# Side-chain replacements in a nanobody designed against a whitefly DNA-binding protein

The target was the mitochondrial single-stranded DNA-binding protein of Bemisia tabaci.

Target sequence: MFSQTVYNLISKGRPCFRNQFVRSFCSPVGSNVEKSINEVRLLGRVGAEPEKRGSEEHPVVTFQLATDTSYRNSAGEITQKTEWHRIAVFRPKLRDTVYDYLQKGKRVYVAGRISYGSMTTESGSTVNLCSIIADDIIFLHS

Starting nanobody: QVQLQESGGGLVQAGGSLRLSCAASGSRYNFDYMGWYRQAPGKQREFVAISIDGSTRYAGSVKGRFTISRDNAKNTVYLQMNSLEPEDTAVYYCNVGFFNFNYWGQGTQVTVSA

Predicted structure:
């Protein structure tokens, strides 16, 4: 039910006919799904206490994860860069464990996939919200 | 169930101001974004303003005149509309969401007379 509203917002100009292509109406000739890989692995530190987000029907826990890198810039100087990653946890047991036990400053390993939510703002313009949807989290000793 | 209640619409003369409010109930959780869209008679719904993770974006036609703000503690988003023009006449819809889930209000009428 909620998918129709999201698809209409994302697919401006033409309605999405994904129901029309459900296998009960589609020819068995030709593949409808190709294999792809969407994997992200991060090791970093939690930037703030995890937060509950979403709705009672679709709860999610989110937190920010910091990763640091060092690199040499064009002037030959060693530069340190911190990048922040939004981690979303939907899986019920993992979500509850993260909310109950994960604290700011803790070190974690996250395995998941990258996800983009988008909103159409102006004619032809979109805003993307990048998140890492966690499949697994390993809690490390600090 | 998440439910959205818009308020603050009405009739106003050109040059006037209105403040719209949209309170989300049925959830104690915060949303990733909260925003406003509008639909004039015979036109497609169009973007007005959005608040995402502390940042704001506006449609070009309302930038400088409209201000969006939100209160996460109350799960409420506001739209302050100044210097209203007849072209701003529309039904204004609240939209909130996270990831692939979003919710729409029923809309509140704003009518700007010349």
């Amino acid at each position: 039910m909620f998918s129709q509203t999201v698809y209409n917002l994302i697919s401006k100009g033409r309605p999405c006919f994904r129901n029309q292509f459900v296998r009960s109406f589609c020819s068995p000739v030709g593949s409808n799904v190709e294999k792809s890989i969407n994997e992200v692995r991060l090791l970093g530190r939690v930037g703030a206490e995890p937060e509950k987000r979403g709705s009672e029907e679709h709860p999610v826990v989110t937190f920010q994860l910091a990763t640091d890198t060092s690199y040499r810039n064009s002037a030959g100087e060693i530069t340190q860069k911190t990048e922040w990653h939004r981690i979303a946890v939907f899986r019920p047991k993992l979500r509850d464990t993260v909310y109950d036990y994960l604290q700011k400053g803790k070190r974690v390993y996250v395995a998941g996939r990258i996800s983009y939510g988008s909103m159409t703002t102006e004619s032809g313009s979109t805003v993307n919200l990048c998140s890492i949807i966690a499949d697994d989290i390993i809690f490390l000793h600090s | 169930q998440v439910q959205l209640q818009e308020s603050g619409g009405g009739l106003v003369q050109a040059g006037g101001s209105l403040r719209l409010s949209c309170a989300a109930s049925g959830s104690r959780y915060n949303f990733d974004y909260m925003g406003w869209y509008r639909q004039a008679p015979g036109k497609q719904r169009e973007f007005v303003a959005i608040s995402i993770d502390g940042s704001t974006r506006y449609a070009g036609s309302v930038k400088g005149r409209f201000t969006i703000s939100r209160d996460n503690a109350k799960n409420t988003v506001y739209l302050q509309m100044n210097s209203l023009e007849p072209e701003d006449t529309a039904v204004y819809y609240c939209n909130v969401g996270f990831f692939n889930f979003n919710y729409w209000g029923q809309g509140t009428q704003v009518t700007v007379s010349a």

Residues are numbered sequentially along each chain, not by an antibody scheme. No binding was measured; all structures and outcomes are computed predictions.

The site had three parts. The target stretch from K52 to P59, running from a strand through a loop, met the binder loops CDR1 and CDR3, while its R53 formed a basic patch with target R86. A largely nonpolar surface around target V60, A88 and F90 received binder F99. Target M119 to E122 and V127 lay mainly against CDR2 and the framework.

Each candidate was made from the best design so far, called the parent sequence, and compared with it.

## 1. Positions 98 and 101

Replacing F with W at position 98 and F with Y at position 101, both in CDR3, gave a predicted loss. Binder F98 had rested on target G54, S55 and H58, and binder F101 on the same histidine. The candidate could not be placed reliably, so no new contacts explained the loss, and neither replacement could be blamed alone.

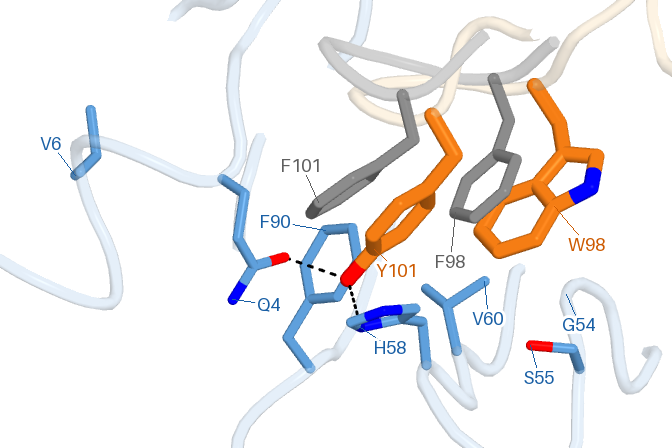
F to W at 98 and F to Y at 101 near target G54, S55 and H58, with old side chains gray, new ones orange and target residues blue. The close-ups each come from a single predicted structure, whose polar contacts are dashed; the discussion ignores those that don't recur across predictions.

## 2. Positions 28 and 100

With R to I at position 28 in CDR1 and N to D at position 100 in CDR3, the candidate was predicted to bind better. Neither original residue had a steady contact; binder D100 made none, and I28 only grazed target G54 and S55. Their surroundings changed more. Binder S27 exchanged its hydrogen bond to target G54 for a backbone pairing with target E56, while binder Y29 paired its backbone with target G54. The branched isoleucine may have favored this loop shape, although its effect was not isolated. Both replacements were kept.

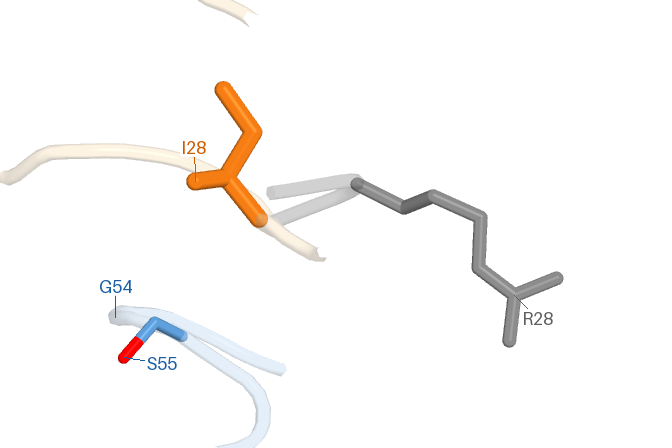
R to I at 28 beside target G54 and S55.

## 3. Position 101

On its own, F to Y at position 101 left predicted binding essentially unchanged. Either ring lay against target H58, and the added hydroxyl found no steady partner. The parent sequence was retained.

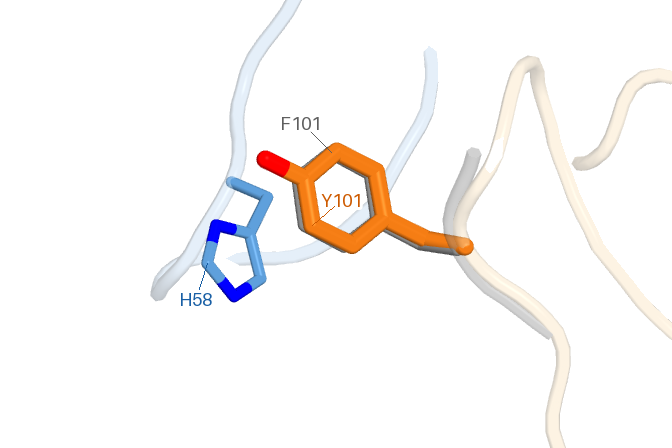
F to Y at 101 beside target H58, with the old binder overlaid on the new pose.

## 4. Positions 32 and 57

D to L at position 32 in CDR1 and R to Y at position 57 in CDR2 brought a predicted gain. Binder D32 had formed salt bridges with target R53 and R86. Leucine instead lay against these arginines, while binder D53 took over the salt bridges and hydrogen-bonded to target Q64. The patch thus seemed to gain nonpolar cover without losing charge compensation. Binder Y57 touched target V127, as the arginine had. Both replacements entered the parent sequence, their separate contributions unknown.

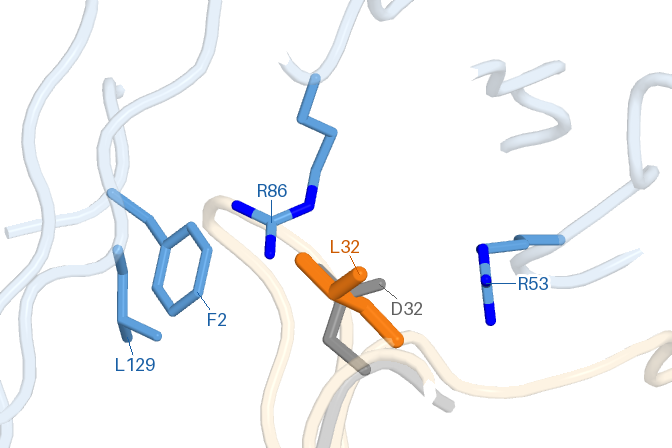
D to L at 32 among target R53, R86 and L129.

## 5. Positions 59 and 100

A candidate carrying A to Y at position 59 in CDR2 and D to A at position 100 was predicted to bind worse. Binder A59 had scarcely reached target E122, whereas tyrosine lay against E122 and S123. Position 100 still lacked a steady partner. The contacts did not explain the loss, and the pair was dropped.

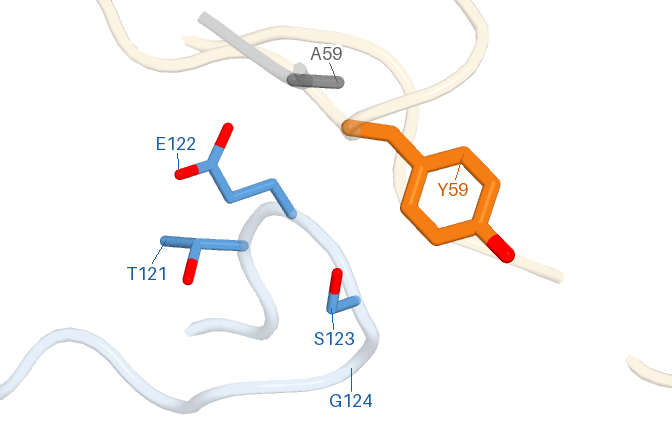
A to Y at 59 beside target T121 to G124.

## 6. Positions 28 and 33

Within CDR1, I to H at position 28 and Y to I at position 33 produced a large predicted loss. Binder I33 still touched target M119, as the tyrosine had. Binder I28, however, had settled against target S55 in the parent sequence, and histidine merely brushed target E56. The backbone bonds gained in candidate 2 disappeared, suggesting a poorer fit between the loops, though either replacement could have contributed.

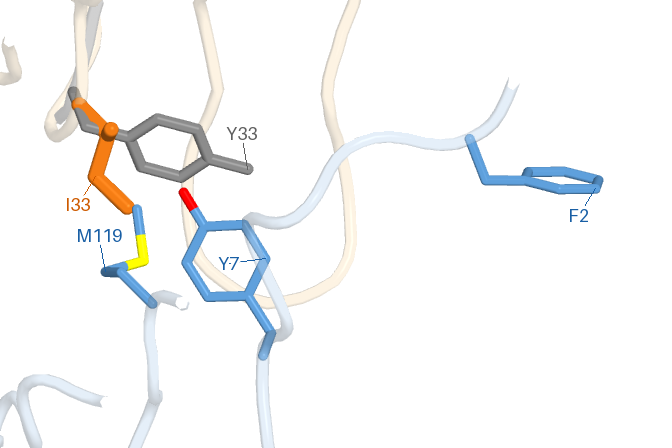
Y to I at 33 near target F2, Y7 and M119.

## 7. Position 32

The single replacement of L with Y at position 32 was predicted to bind much worse. Tyrosine hydrogen-bonded to target R86 and reached target L129, but gave up leucine's contact with target R53. Binder D53 also lost its hydrogen bond to target Q64. The larger ring probably disturbed the arrangement at the basic patch more than its new bond could repay.

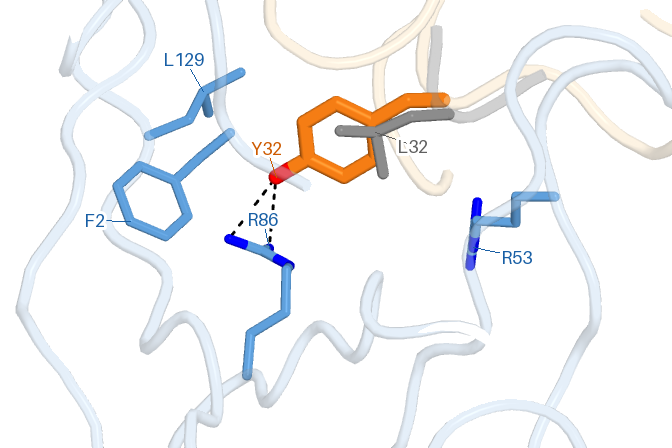
L to Y at 32 among target R53, R86 and L129.

## 8. Positions 29 and 33

Changing Y to D at position 29 and Y to H at position 33 led to a predicted loss. Binder Y29 had extended along target K52 to E56; aspartate kept the backbone bond but covered only K52 to G54. Binder H33 lost hold of target M119, and binder N30 lost its backbone bond to target G54. The smaller, more polar side chains apparently offered too little surface at one or both positions.

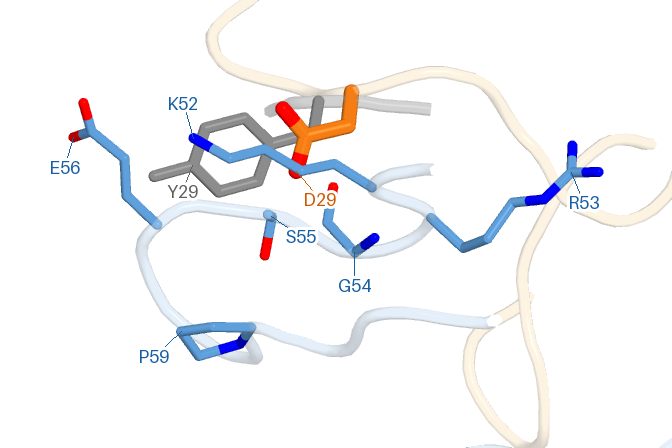
Y to D at 29 along target K52 to E56.

## 9. Positions 28 and 100

I to M at position 28, with D back to N at position 100, caused a large predicted loss. Position 100 made no steady contact either way. Methionine left target S55 and only skimmed E56, while binder S27 returned to its original partner, target G54, and the backbone bonds of binder S27 and Y29 were lost. A nonpolar side chain at 28 therefore seemed insufficient by itself, although a role for D100 remained possible.

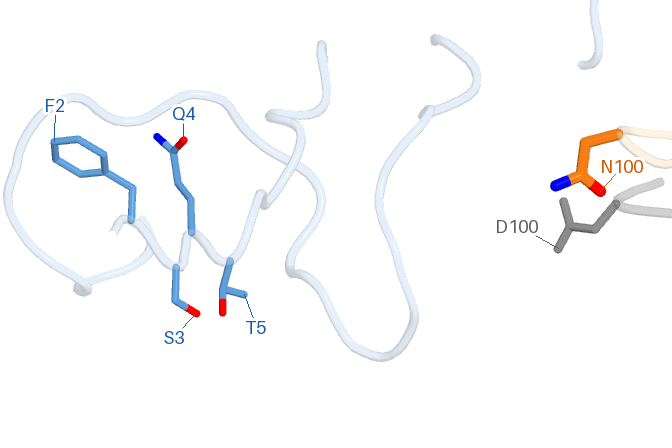
D to N at 100, shown with target F2 to T5.

## 10. Position 33

With only Y to V at position 33, the nanobody was predicted to bind worse. Valine no longer reached target M119 and made only glancing contact with target L129. The binder shifted, and its F99 parted from target T62. Aromatic rings pair well with methionine, and the short valine was probably unable to provide that support.

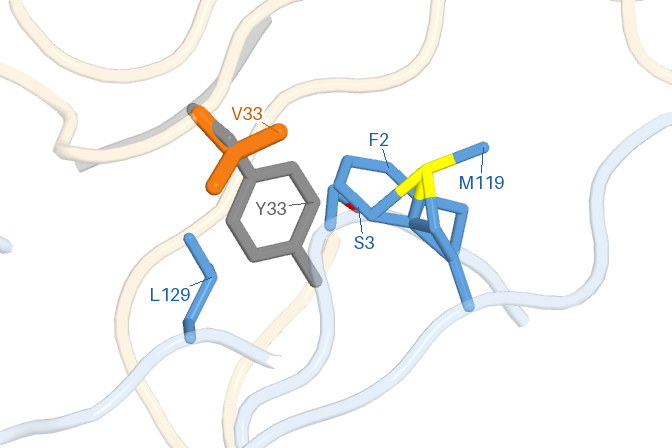
Y to V at 33 near target M119 and L129.

## 11. Positions 30 and 59

N to W at position 30 in CDR1 and A to R at position 59 resulted in a large predicted loss. Binder N30 had lain against target R53 and paired its backbone with target G54, while binder A59 sat just within reach of target E122. No dependable pose emerged for the candidate, so crowding by the larger side chains was only a conjecture.

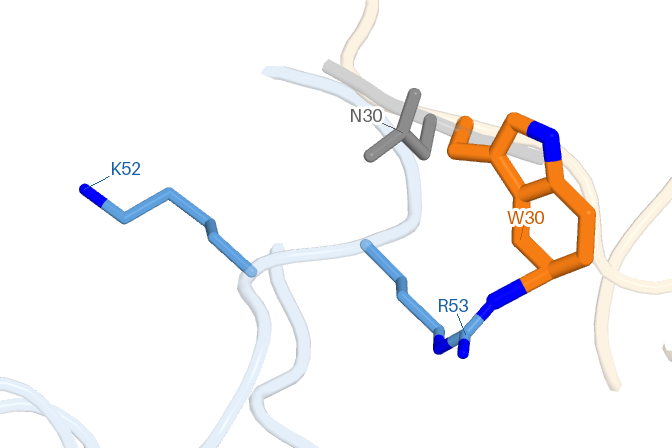
N to W at 30 beside target K52 and R53.

## 12. Positions 28 and 52

After I to T at position 28 and I to W at position 52 in CDR2, the candidate was predicted to bind much worse. Threonine traded contact with target S55 for hydrogen bonds to target E56, yet the backbone bonds of binder S27 and Y29 vanished again. Tryptophan kept target L129 but met G117 in place of V127, and the binder shifted. Altered loop pairing, the bulkier ring or both may have been responsible.

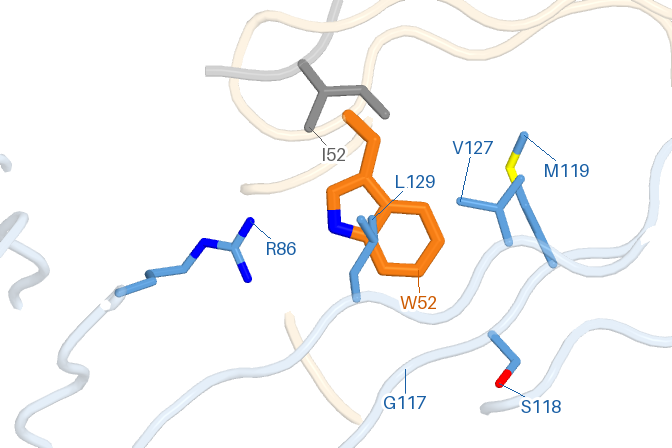
I to W at 52 among target G117, V127 and L129.

## 13. Positions 32 and 99

Combining L to F at position 32 with F to K at position 99 in CDR3 gave a large predicted loss. Binder L32 had covered target R53 and R86, and binder F99 had occupied target V60, T62, A88 and F90. The new complex was too uncertain to interpret. A charge would plausibly suit that nonpolar surface poorly, but a ring at 32 had also fared badly in candidate 7.

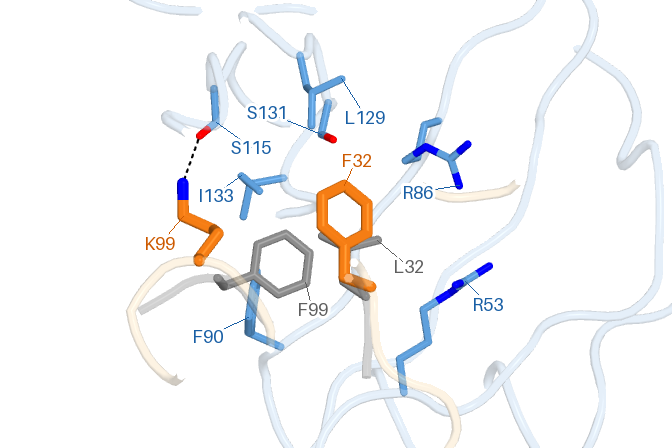
L to F at 32 and F to K at 99 near target R53, R86 and F90.

## 14. Positions 30 and 99

For N to D at position 30 and F to V at position 99, the outcome was a predicted loss. Binder D30 kept the asparagine's contacts but put a negative charge near target E51. Binder V99 left the nonpolar surface for faint contacts around target S115 to G117, L129 and S131. In the shifted pose, binder F98 took over target V60, T62 and A88, which suggested that this surface favored an aromatic partner. Repulsion and rearrangement could each have contributed.

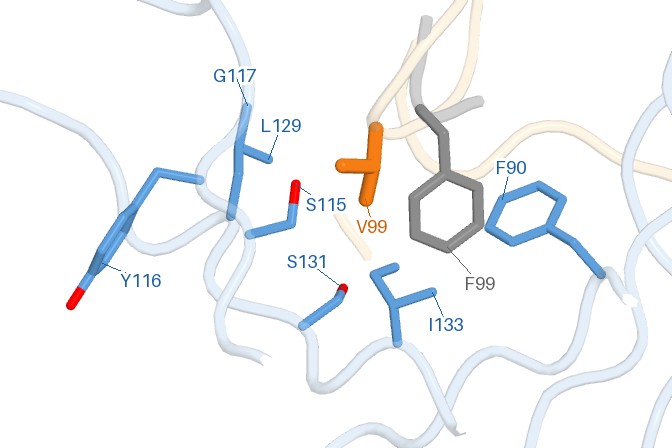
F to V at 99 near target F90, S115 to G117, L129 and S131.

## 15. Position 98

Made alone, F to W at position 98 yielded a predicted gain. Phenylalanine had touched target G54 and H58. Tryptophan covered target G54 and S55 and hydrogen-bonded to the backbone of H58, as its ring NH permits and a phenyl ring cannot. Binder N30 also gained a hydrogen bond to target E51. The replacement was kept. Its different fate in candidate 1 may have reflected the earlier parent sequence or the accompanying Y101.

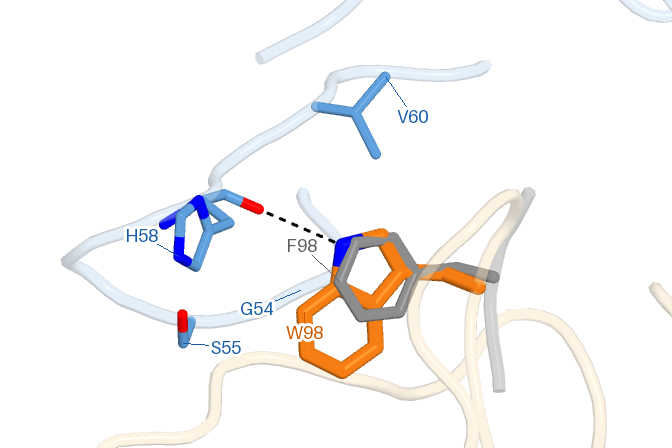
F to W at 98 beside target G54, S55 and H58.

## 16. Position 29

Shortening Y to S at position 29 caused a large predicted loss. The tyrosine had spanned target K52 to E56, and with serine no credible placement was found. Together with candidate 8, this implied that the broad ring helped to seat CDR1. The parent sequence stood.

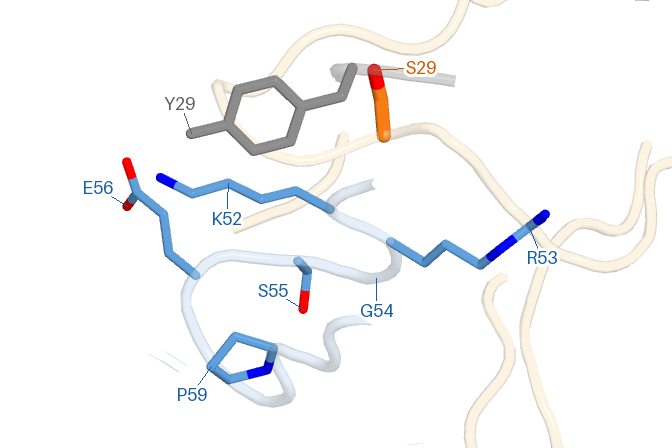
Y to S at 29 along target K52 to E56 and P59.

## The final design and the target's preferences

Candidate 15 was the best overall, carrying I28, L32, Y57, W98 and D100. It was predicted to bind far better than the starting nanobody, with moderate confidence in the modelled interface.

Final sequence: QVQLQESGGGLVQAGGSLRLSCAASGSIYNFLYMGWYRQAPGKQREFVAISIDGSTYYAGSVKGRFTISRDNAKNTVYLQMNSLEPEDTAVYYCNVGWFDFNYWGQGTQVTVSA

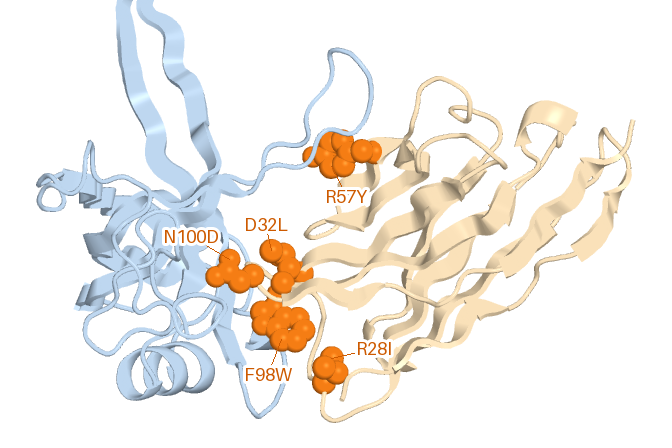
The final complex, with the target pale blue, the binder pale orange and side chains that differ from the start as orange spheres.

Along target K52 to E56, the predictions favored backbone pairing through binder S27, Y29 and N30, supported by a broad ring at 29 and a small neutral residue at 30. The full pairing appeared only with isoleucine at 28, although that position never changed alone. At the basic patch, they favored leucine at binder 32, with binder D53 supplying the negative charge.

Elsewhere they favored aromatic side chains: binder Y33 on target M119, binder W98 bonded to the backbone of target H58, and binder F99 on target V60, A88 and F90. Binder position 101 accepted F or Y, while the separate value of Y57 and D100 remained unresolved.

The predictions argued most directly against tyrosine at binder 32 and small residues at 29 or 33. From paired replacements, and so less firmly, they also discouraged tryptophan at 30 or 52, an acid near target E51, and a small or charged residue at 99.